Q: What is the target, and where does the binder sit?

A: It is a fungal peptidylprolyl isomerase from leotiomyceta. The site is a pocket lined with aromatic and aliphatic side chains and rimmed by loops bearing charged residues. All structures and binding outcomes here are computed, and none has been tested experimentally.

Q: The target sequence is: MGVTKQLISPGNGTDKPKQGDTITMEYTGTLYDQNAPDNKGKQFDSSVGRGDFQTKIGVGQVIRGWDEGVLSADGGMTLGEKCRLTITGDYAYGSRGFPGLIPPNATLVFDVQLKGINSKMM

The starting design, a 69-residue helical minibinder, is: SAEALVEYLREMLEEKKREHEEGPDLVDREEVRQIRAAAVTLAFRLFSNKKLYREMKEIAEEFLEILEQ

How do they meet?

A: Binder helix 2 lies across target Phe53, Val62, Ile63 and Tyr93, while helix 1 meets the target loop carrying Arg96, Phe98 and Pro99. Each step edits the best binder so far, called the reference, and is judged against it.

Q: Binder Val40, in helix 2, rests on target Phe53. Is Val40Phe favourable or unfavourable for binding?

A: Neither; it is predicted to be neutral, so the reference stays. The ring meets target Gln61 instead, apparently trading one contact for another.

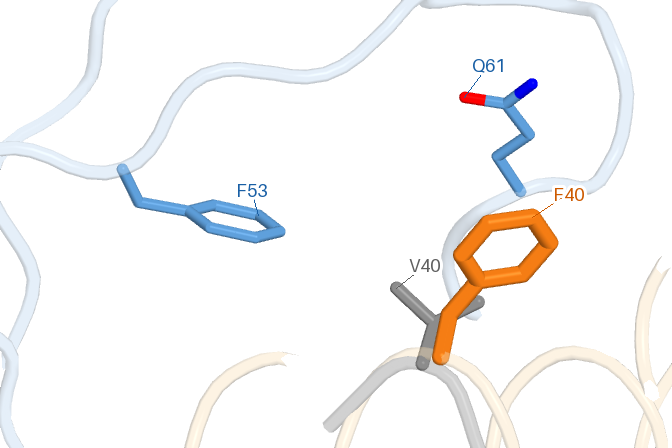
Val40Phe beside target Phe53 and Gln61, with the old side chain gray, the new one orange and target residues blue. Each close-up shows one of several predicted models, with close polar atoms joined by dashes; a bond that most other predictions lack is treated as absent in the text.

Q: In helix 2, Gln34 hydrogen-bonds to the target's Asp90 backbone and touches Tyr93, to which binder Thr41 hydrogen-bonds. Does Gln34Arg + Thr41Ala improve binding?

A: No, a large regression is predicted. No reliable bound arrangement emerges, so contacts cannot show which edit is responsible.

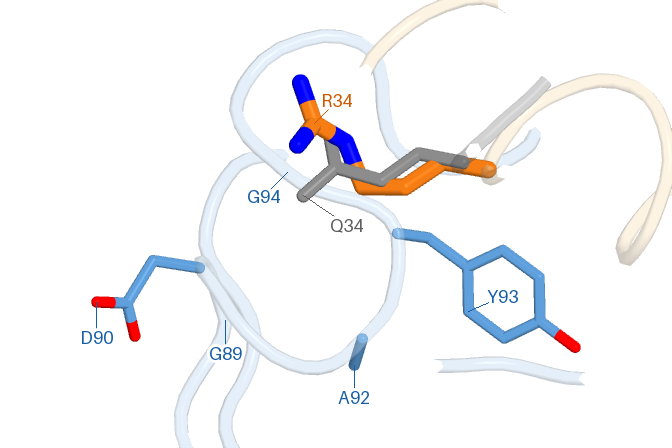
Gln34Arg near target Asp90 and Tyr93.

Q: Glu15, in helix 1, forms a salt bridge with target Arg96. Would Glu15Thr + Gln34Tyr, which also replaces the partner of target Asp90, lose grip?

A: Yes, its predicted grip loosens greatly, and the binder cannot be placed with confidence. The lost charge or the bulky ring could be to blame.

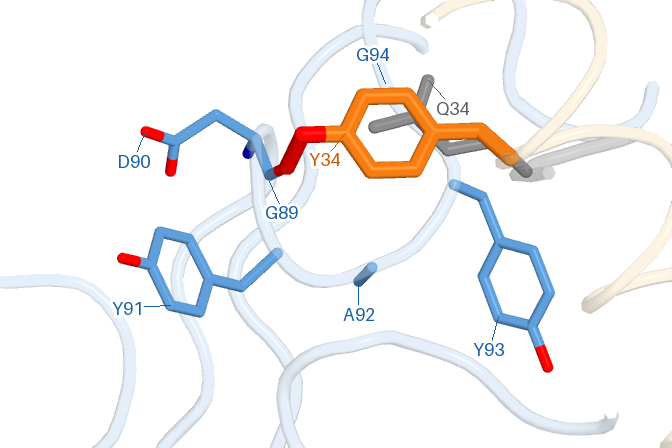
Gln34Tyr near target Asp90, Tyr91 and Tyr93.

Q: Binder Phe44, in helix 2, contacts target Tyr27, Ser47, Arg50, Asp52 and Phe53. Is the interaction likely to be reinforced by Glu15Asp + Phe44Tyr?

A: No, it is predicted to stay as is. Tyr44 keeps target Arg50 and Phe53, while the shorter Asp15 loses Arg96, suggesting that this salt bridge is dispensable.

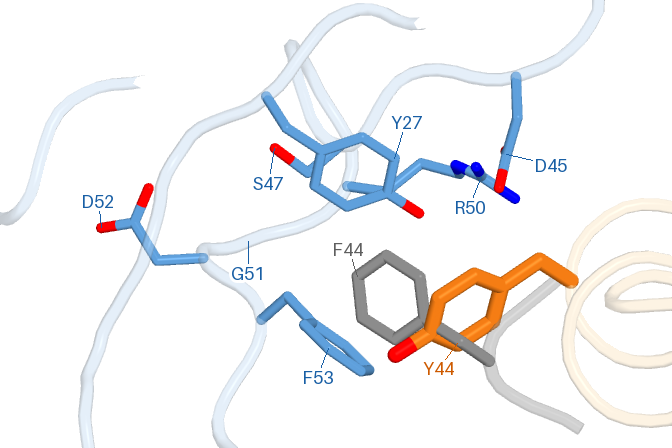
Phe44Tyr among target Tyr27, Arg50 and Phe53.

Q: Is Thr41Tyr, replacing the threonine bonded to target Tyr93, favourable or unfavourable?

A: Favourable in the prediction, and it becomes the reference. Tyr41 reaches target Tyr27, Phe98 and Leu101 and hydrogen-bonds to Asp45. The ring probably fills space that threonine leaves empty, with its hydroxyl suiting the pocket's acidic residue.

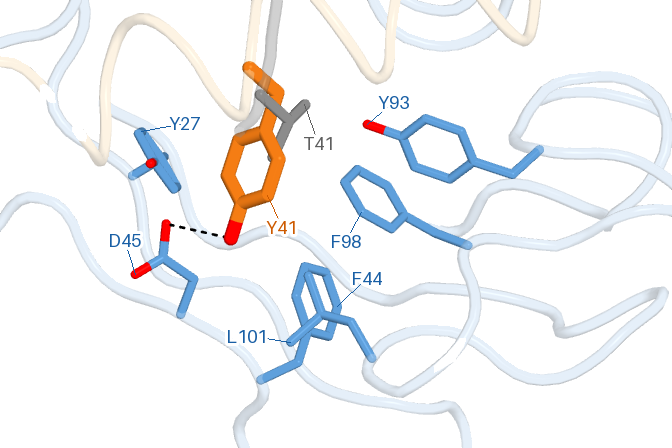
Thr41Tyr among target Tyr27, Asp45, Phe98 and Leu101.

Q: Ile35, in helix 2, leans on target Arg96, while Phe47, in a binder loop, has no steady partner. Does Ile35Leu + Phe47Lys improve binding?

A: Yes, a large predicted improvement, and both edits are carried forward. Neither new residue holds a target contact, though binder Tyr8 and Leu9 gain packing on target Phe98, and binder Arg33 bonds to the Val62 backbone. The binder may seat better, but neither edit can be credited alone.

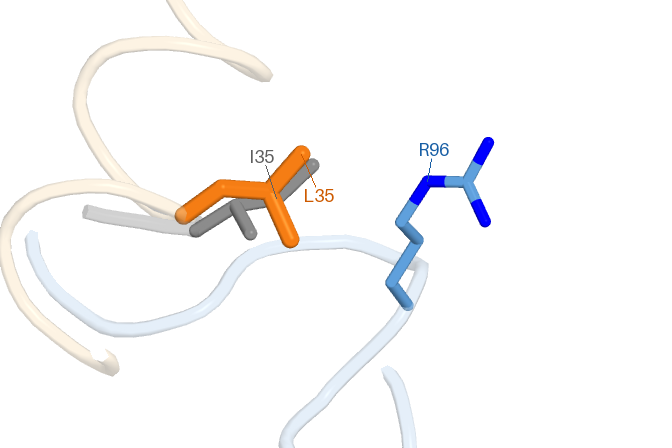
Ile35Leu beside target Arg96.

Q: Would Gln34Glu + Phe44Pro, changing the residues against target Asp90 and Phe53, lose grip?

A: Yes, its modelled grip loosens sharply, leaving no dependable pose. Proline removes the aromatic ring and may distort helix 2, while glutamate may repel target Asp90.

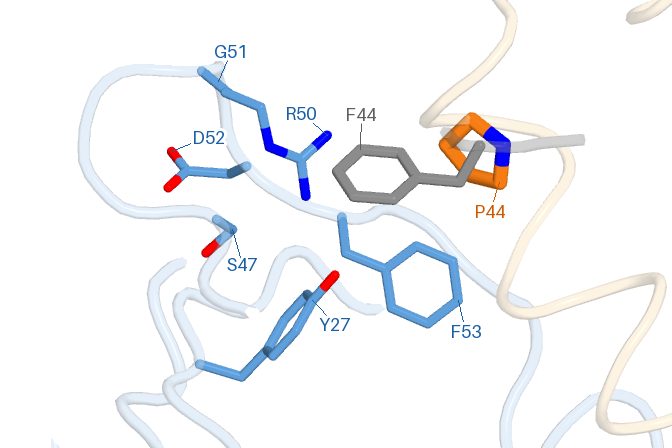
Phe44Pro laid onto the earlier design's pose, near target Tyr27 and Phe53.

Q: In helix 2, Ala37 nestles against target Val62 and Ile63, and Val40 now touches Gln61. Is Ala37Leu + Val40Ser likely to reinforce the interaction?

A: No, it is predicted to undermine it severely, with no convincing placement. Leucine may crowd a tight spot while serine gives up nonpolar packing.

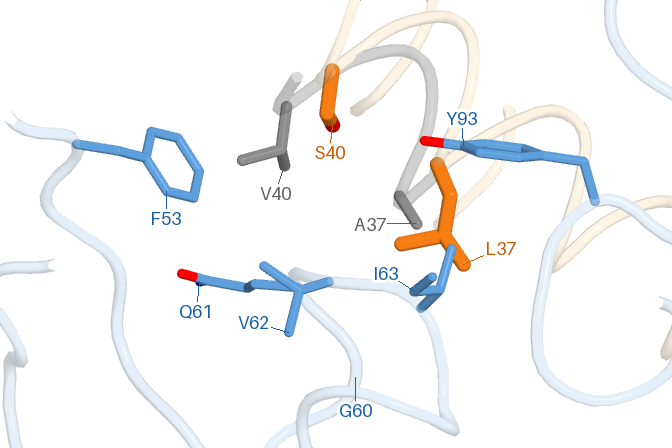
Ala37Leu + Val40Ser near target Gln61, Val62 and Ile63.

Q: Is Gln34Val alone, at the contact with target Asp90 and Tyr93, favourable or unfavourable?

A: Neither; it looks neutral in the model. Valine keeps the Tyr93 packing without the Asp90 hydrogen bond, so that bond seems optional.

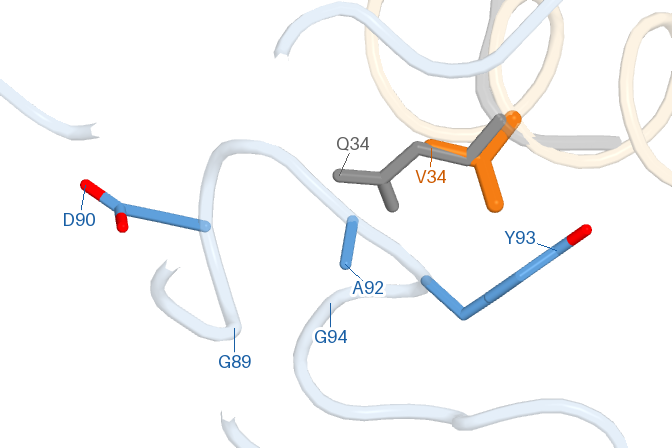
Gln34Val near target Asp90 and Tyr93.

Q: Leu9, in helix 1, lies against target Phe98. Is Leu9Asn an improvement?

A: No, predicted binding is neither better nor worse. Helix 1 loses packing on Phe98, perhaps offset by binder Leu35 meeting target Arg96 and binder Arg45 meeting Leu101.

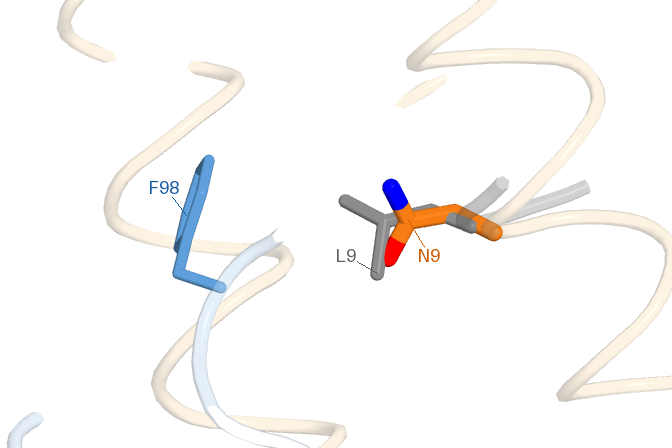
Leu9Asn beside target Phe98.

Q: Arg36, in helix 2, hydrogen-bonds to the target backbone at Val59 and Gly60 and touches Gln61. Would Gln34Glu + Arg36Tyr lose grip?

A: Yes, its grip is expected to loosen. Tyr36 bonds to Gln61 instead, Glu34 only grazes the target's Asp90 region, and binder Arg33 loses its salt bridge to target Asp67. Either edit could be responsible.

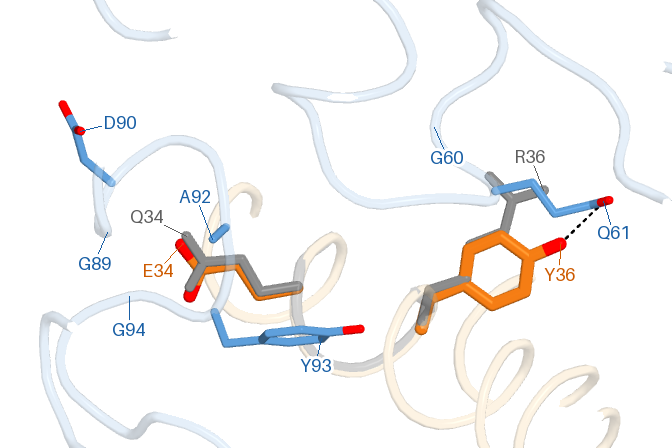
Gln34Glu + Arg36Tyr near target Gly60, Gln61, Asp90 and Tyr93.

Q: Is Ala37Tyr, facing target Val62 and Ile63, likely to reinforce the interaction?

A: No, the prediction has it undermined. Tyrosine adds target Gly60, Gln61 and Tyr93, but binder Arg33 loses Val62, Arg64 and Asp67. Bulk here seems to displace a valuable neighbour.

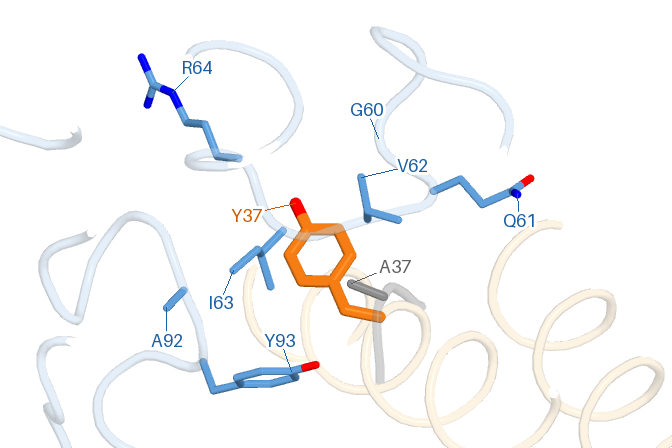
Ala37Tyr among target Gln61, Val62, Ile63 and Tyr93.

Q: Leu5, in helix 1, touches target Phe98, and binder Arg36 holds the Val59 and Gly60 backbone. Is Leu5Lys + Arg36Ala favourable or unfavourable?

A: Unfavourable, as computed. Lys5 still reaches Phe98, but Ala36 merely brushes Gly60. The lost backbone bonds are a plausible cause, though the pairing leaves that open.

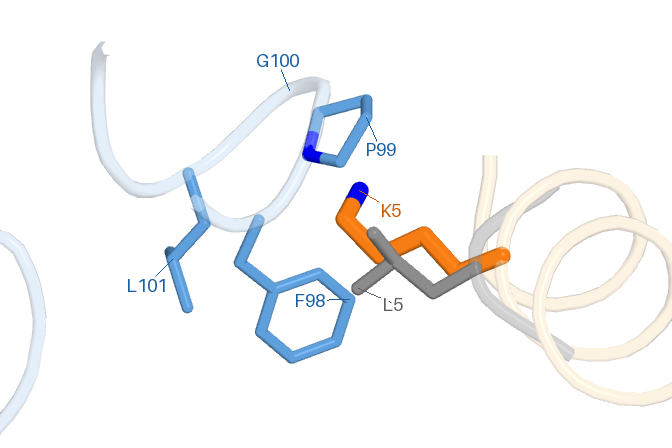
Leu5Lys near target Phe98 and Pro99.

Q: Binder Leu9 touches target Phe98, while Leu64, in helix 3, has no lasting contact. Does Leu9Tyr + Leu64Lys improve binding?

A: Yes, an improvement is predicted, making this the reference. Tyr9 only skims the target's Phe98 loop and Lys64 has no steady partner, but binder Tyr8 and Leu35 engage target Arg96, and binder Leu5 meets Pro99. The benefit may be indirect.

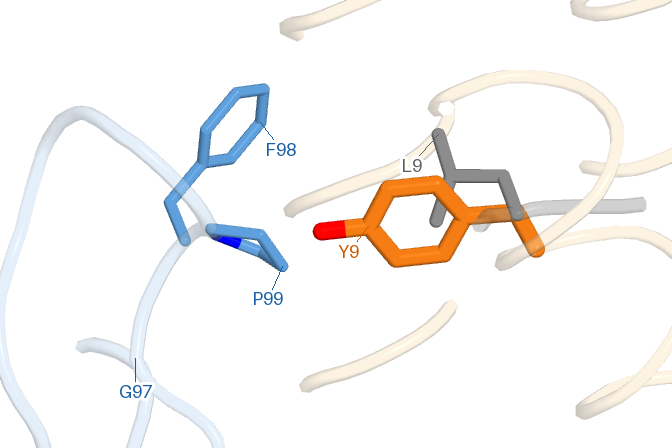
Leu9Tyr beside target Gly97, Phe98 and Pro99.

Q: Met12, in helix 1, rests on target Arg96, and Leu42, in helix 2, on Phe98. Would Met12Glu + Leu42His lose grip?

A: Yes, its computed grip loosens. Glu12 forms a salt bridge with Arg96 and His42 keeps Phe98, but binder Tyr8 loses its Arg96 hydrogen bond. This loop may prefer nonpolar cover at one or both positions.

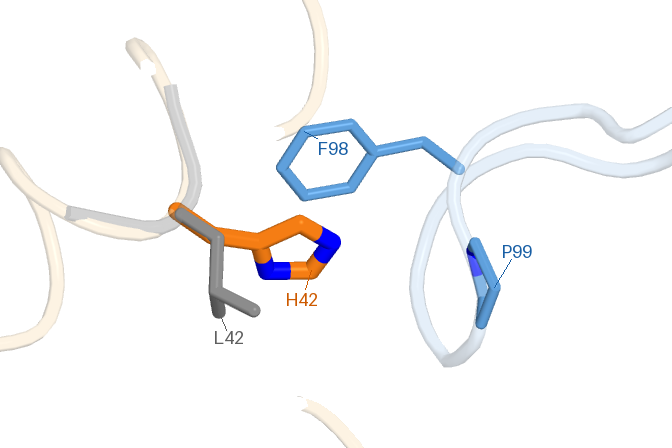
Leu42His beside target Phe98 and Pro99.

Q: Is Gln34His, against target Asp90 and Tyr93, likely to reinforce the interaction?

A: No, the model leaves it as is. Histidine keeps both contacts and adds target Gly94, apparently standing in for glutamine.

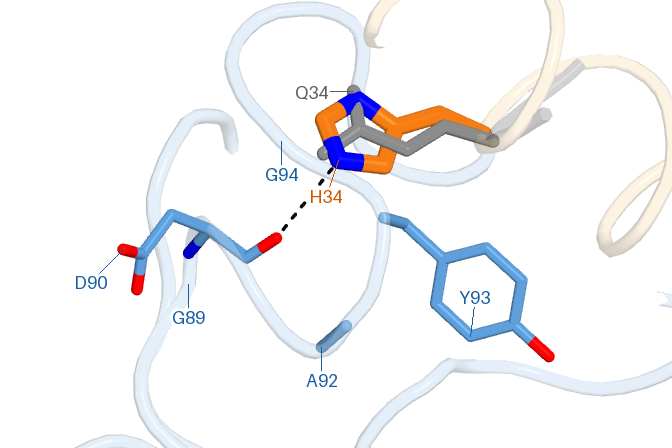
Gln34His near target Asp90, Tyr93 and Gly94.

Q: Tyr8, in helix 1, contacts target Arg96 and Pro99, and Arg33, in helix 2, holds Val62, Arg64 and Asp67. Is Tyr8Phe + Arg33Lys favourable or unfavourable?

A: Unfavourable, by prediction. Phe8 keeps Pro99 but lacks the hydroxyl for Arg96, and Lys33 makes no steady contact. Hydrogen-bonding groups probably matter here beyond shape or charge.

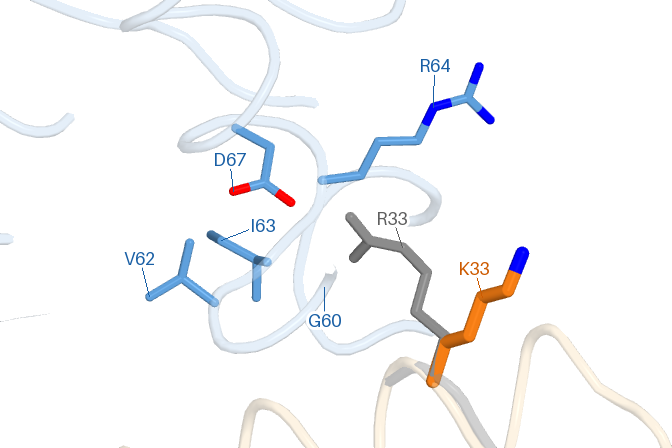
Arg33Lys near target Val62, Arg64 and Asp67.

Q: Binder Gln34 bonds to target Asp90, and Tyr41 to target Asp45. Does Gln34Glu + Tyr41Thr improve binding?

A: No, a regression is predicted. Both bonds go, though Glu34 touches target Tyr93 and Thr41 bonds to it. This fits the earlier advantage of tyrosine, but glutamate may contribute.

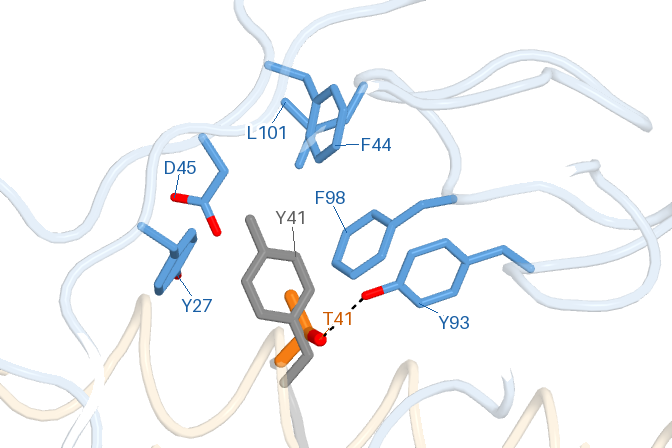
Tyr41Thr among target Asp45, Tyr93 and Phe98.

Q: Glu30, in helix 2, lightly brushes target Arg64 and Asp90. Would Glu30Asp lose grip?

A: No, its predicted grip stays the same, as does the reference. Asp30 has no stable contact, suggesting a peripheral position.

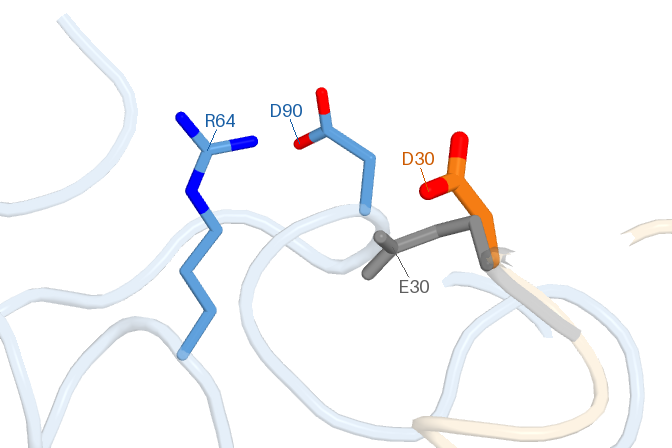
Glu30Asp near target Arg64 and Asp90.

Q: Which design is best overall?

A: The one carrying Leu9Tyr + Ile35Leu + Thr41Tyr + Phe47Lys + Leu64Lys, predicted to bind far better than the start, with a confidently modelled interface: SAEALVEYYREMLEEKKREHEEGPDLVDREEVRQLRAAAVYLAFRLKSNKKLYREMKEIAEEFKEILEQ

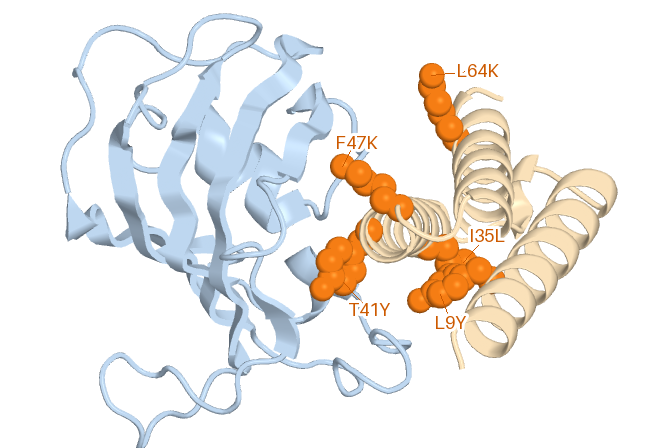
The whole final complex, with the target pale blue, the binder pale orange and side chains that differ from the start as orange spheres.

Q: What does this target want from a binder?

A: The predictions favour a helix that places tyrosine at 41, reaching target Asp45 and Phe98, and a small residue at 37, against Val62 and Ile63. Single edits support both.

Paired edits suggest keeping arginines at 33 and 36 for the target's backbone and Asp67, an aromatic ring at 44 by target Phe53, and binder Tyr8 with nonpolar residues at 12 and 42 along the Arg96 loop. Binder Leu35 with Lys47, and Tyr9 with Lys64, are favoured as pairs despite little direct contact.

Position 34 accepts glutamine, valine or histidine, whereas glutamate, arginine and tyrosine appear only in pairs predicted to bind worse. The predictions argue against bulk at 37 and, less certainly, proline in helix 2 or added contacts that come at the cost of existing hydrogen bonds.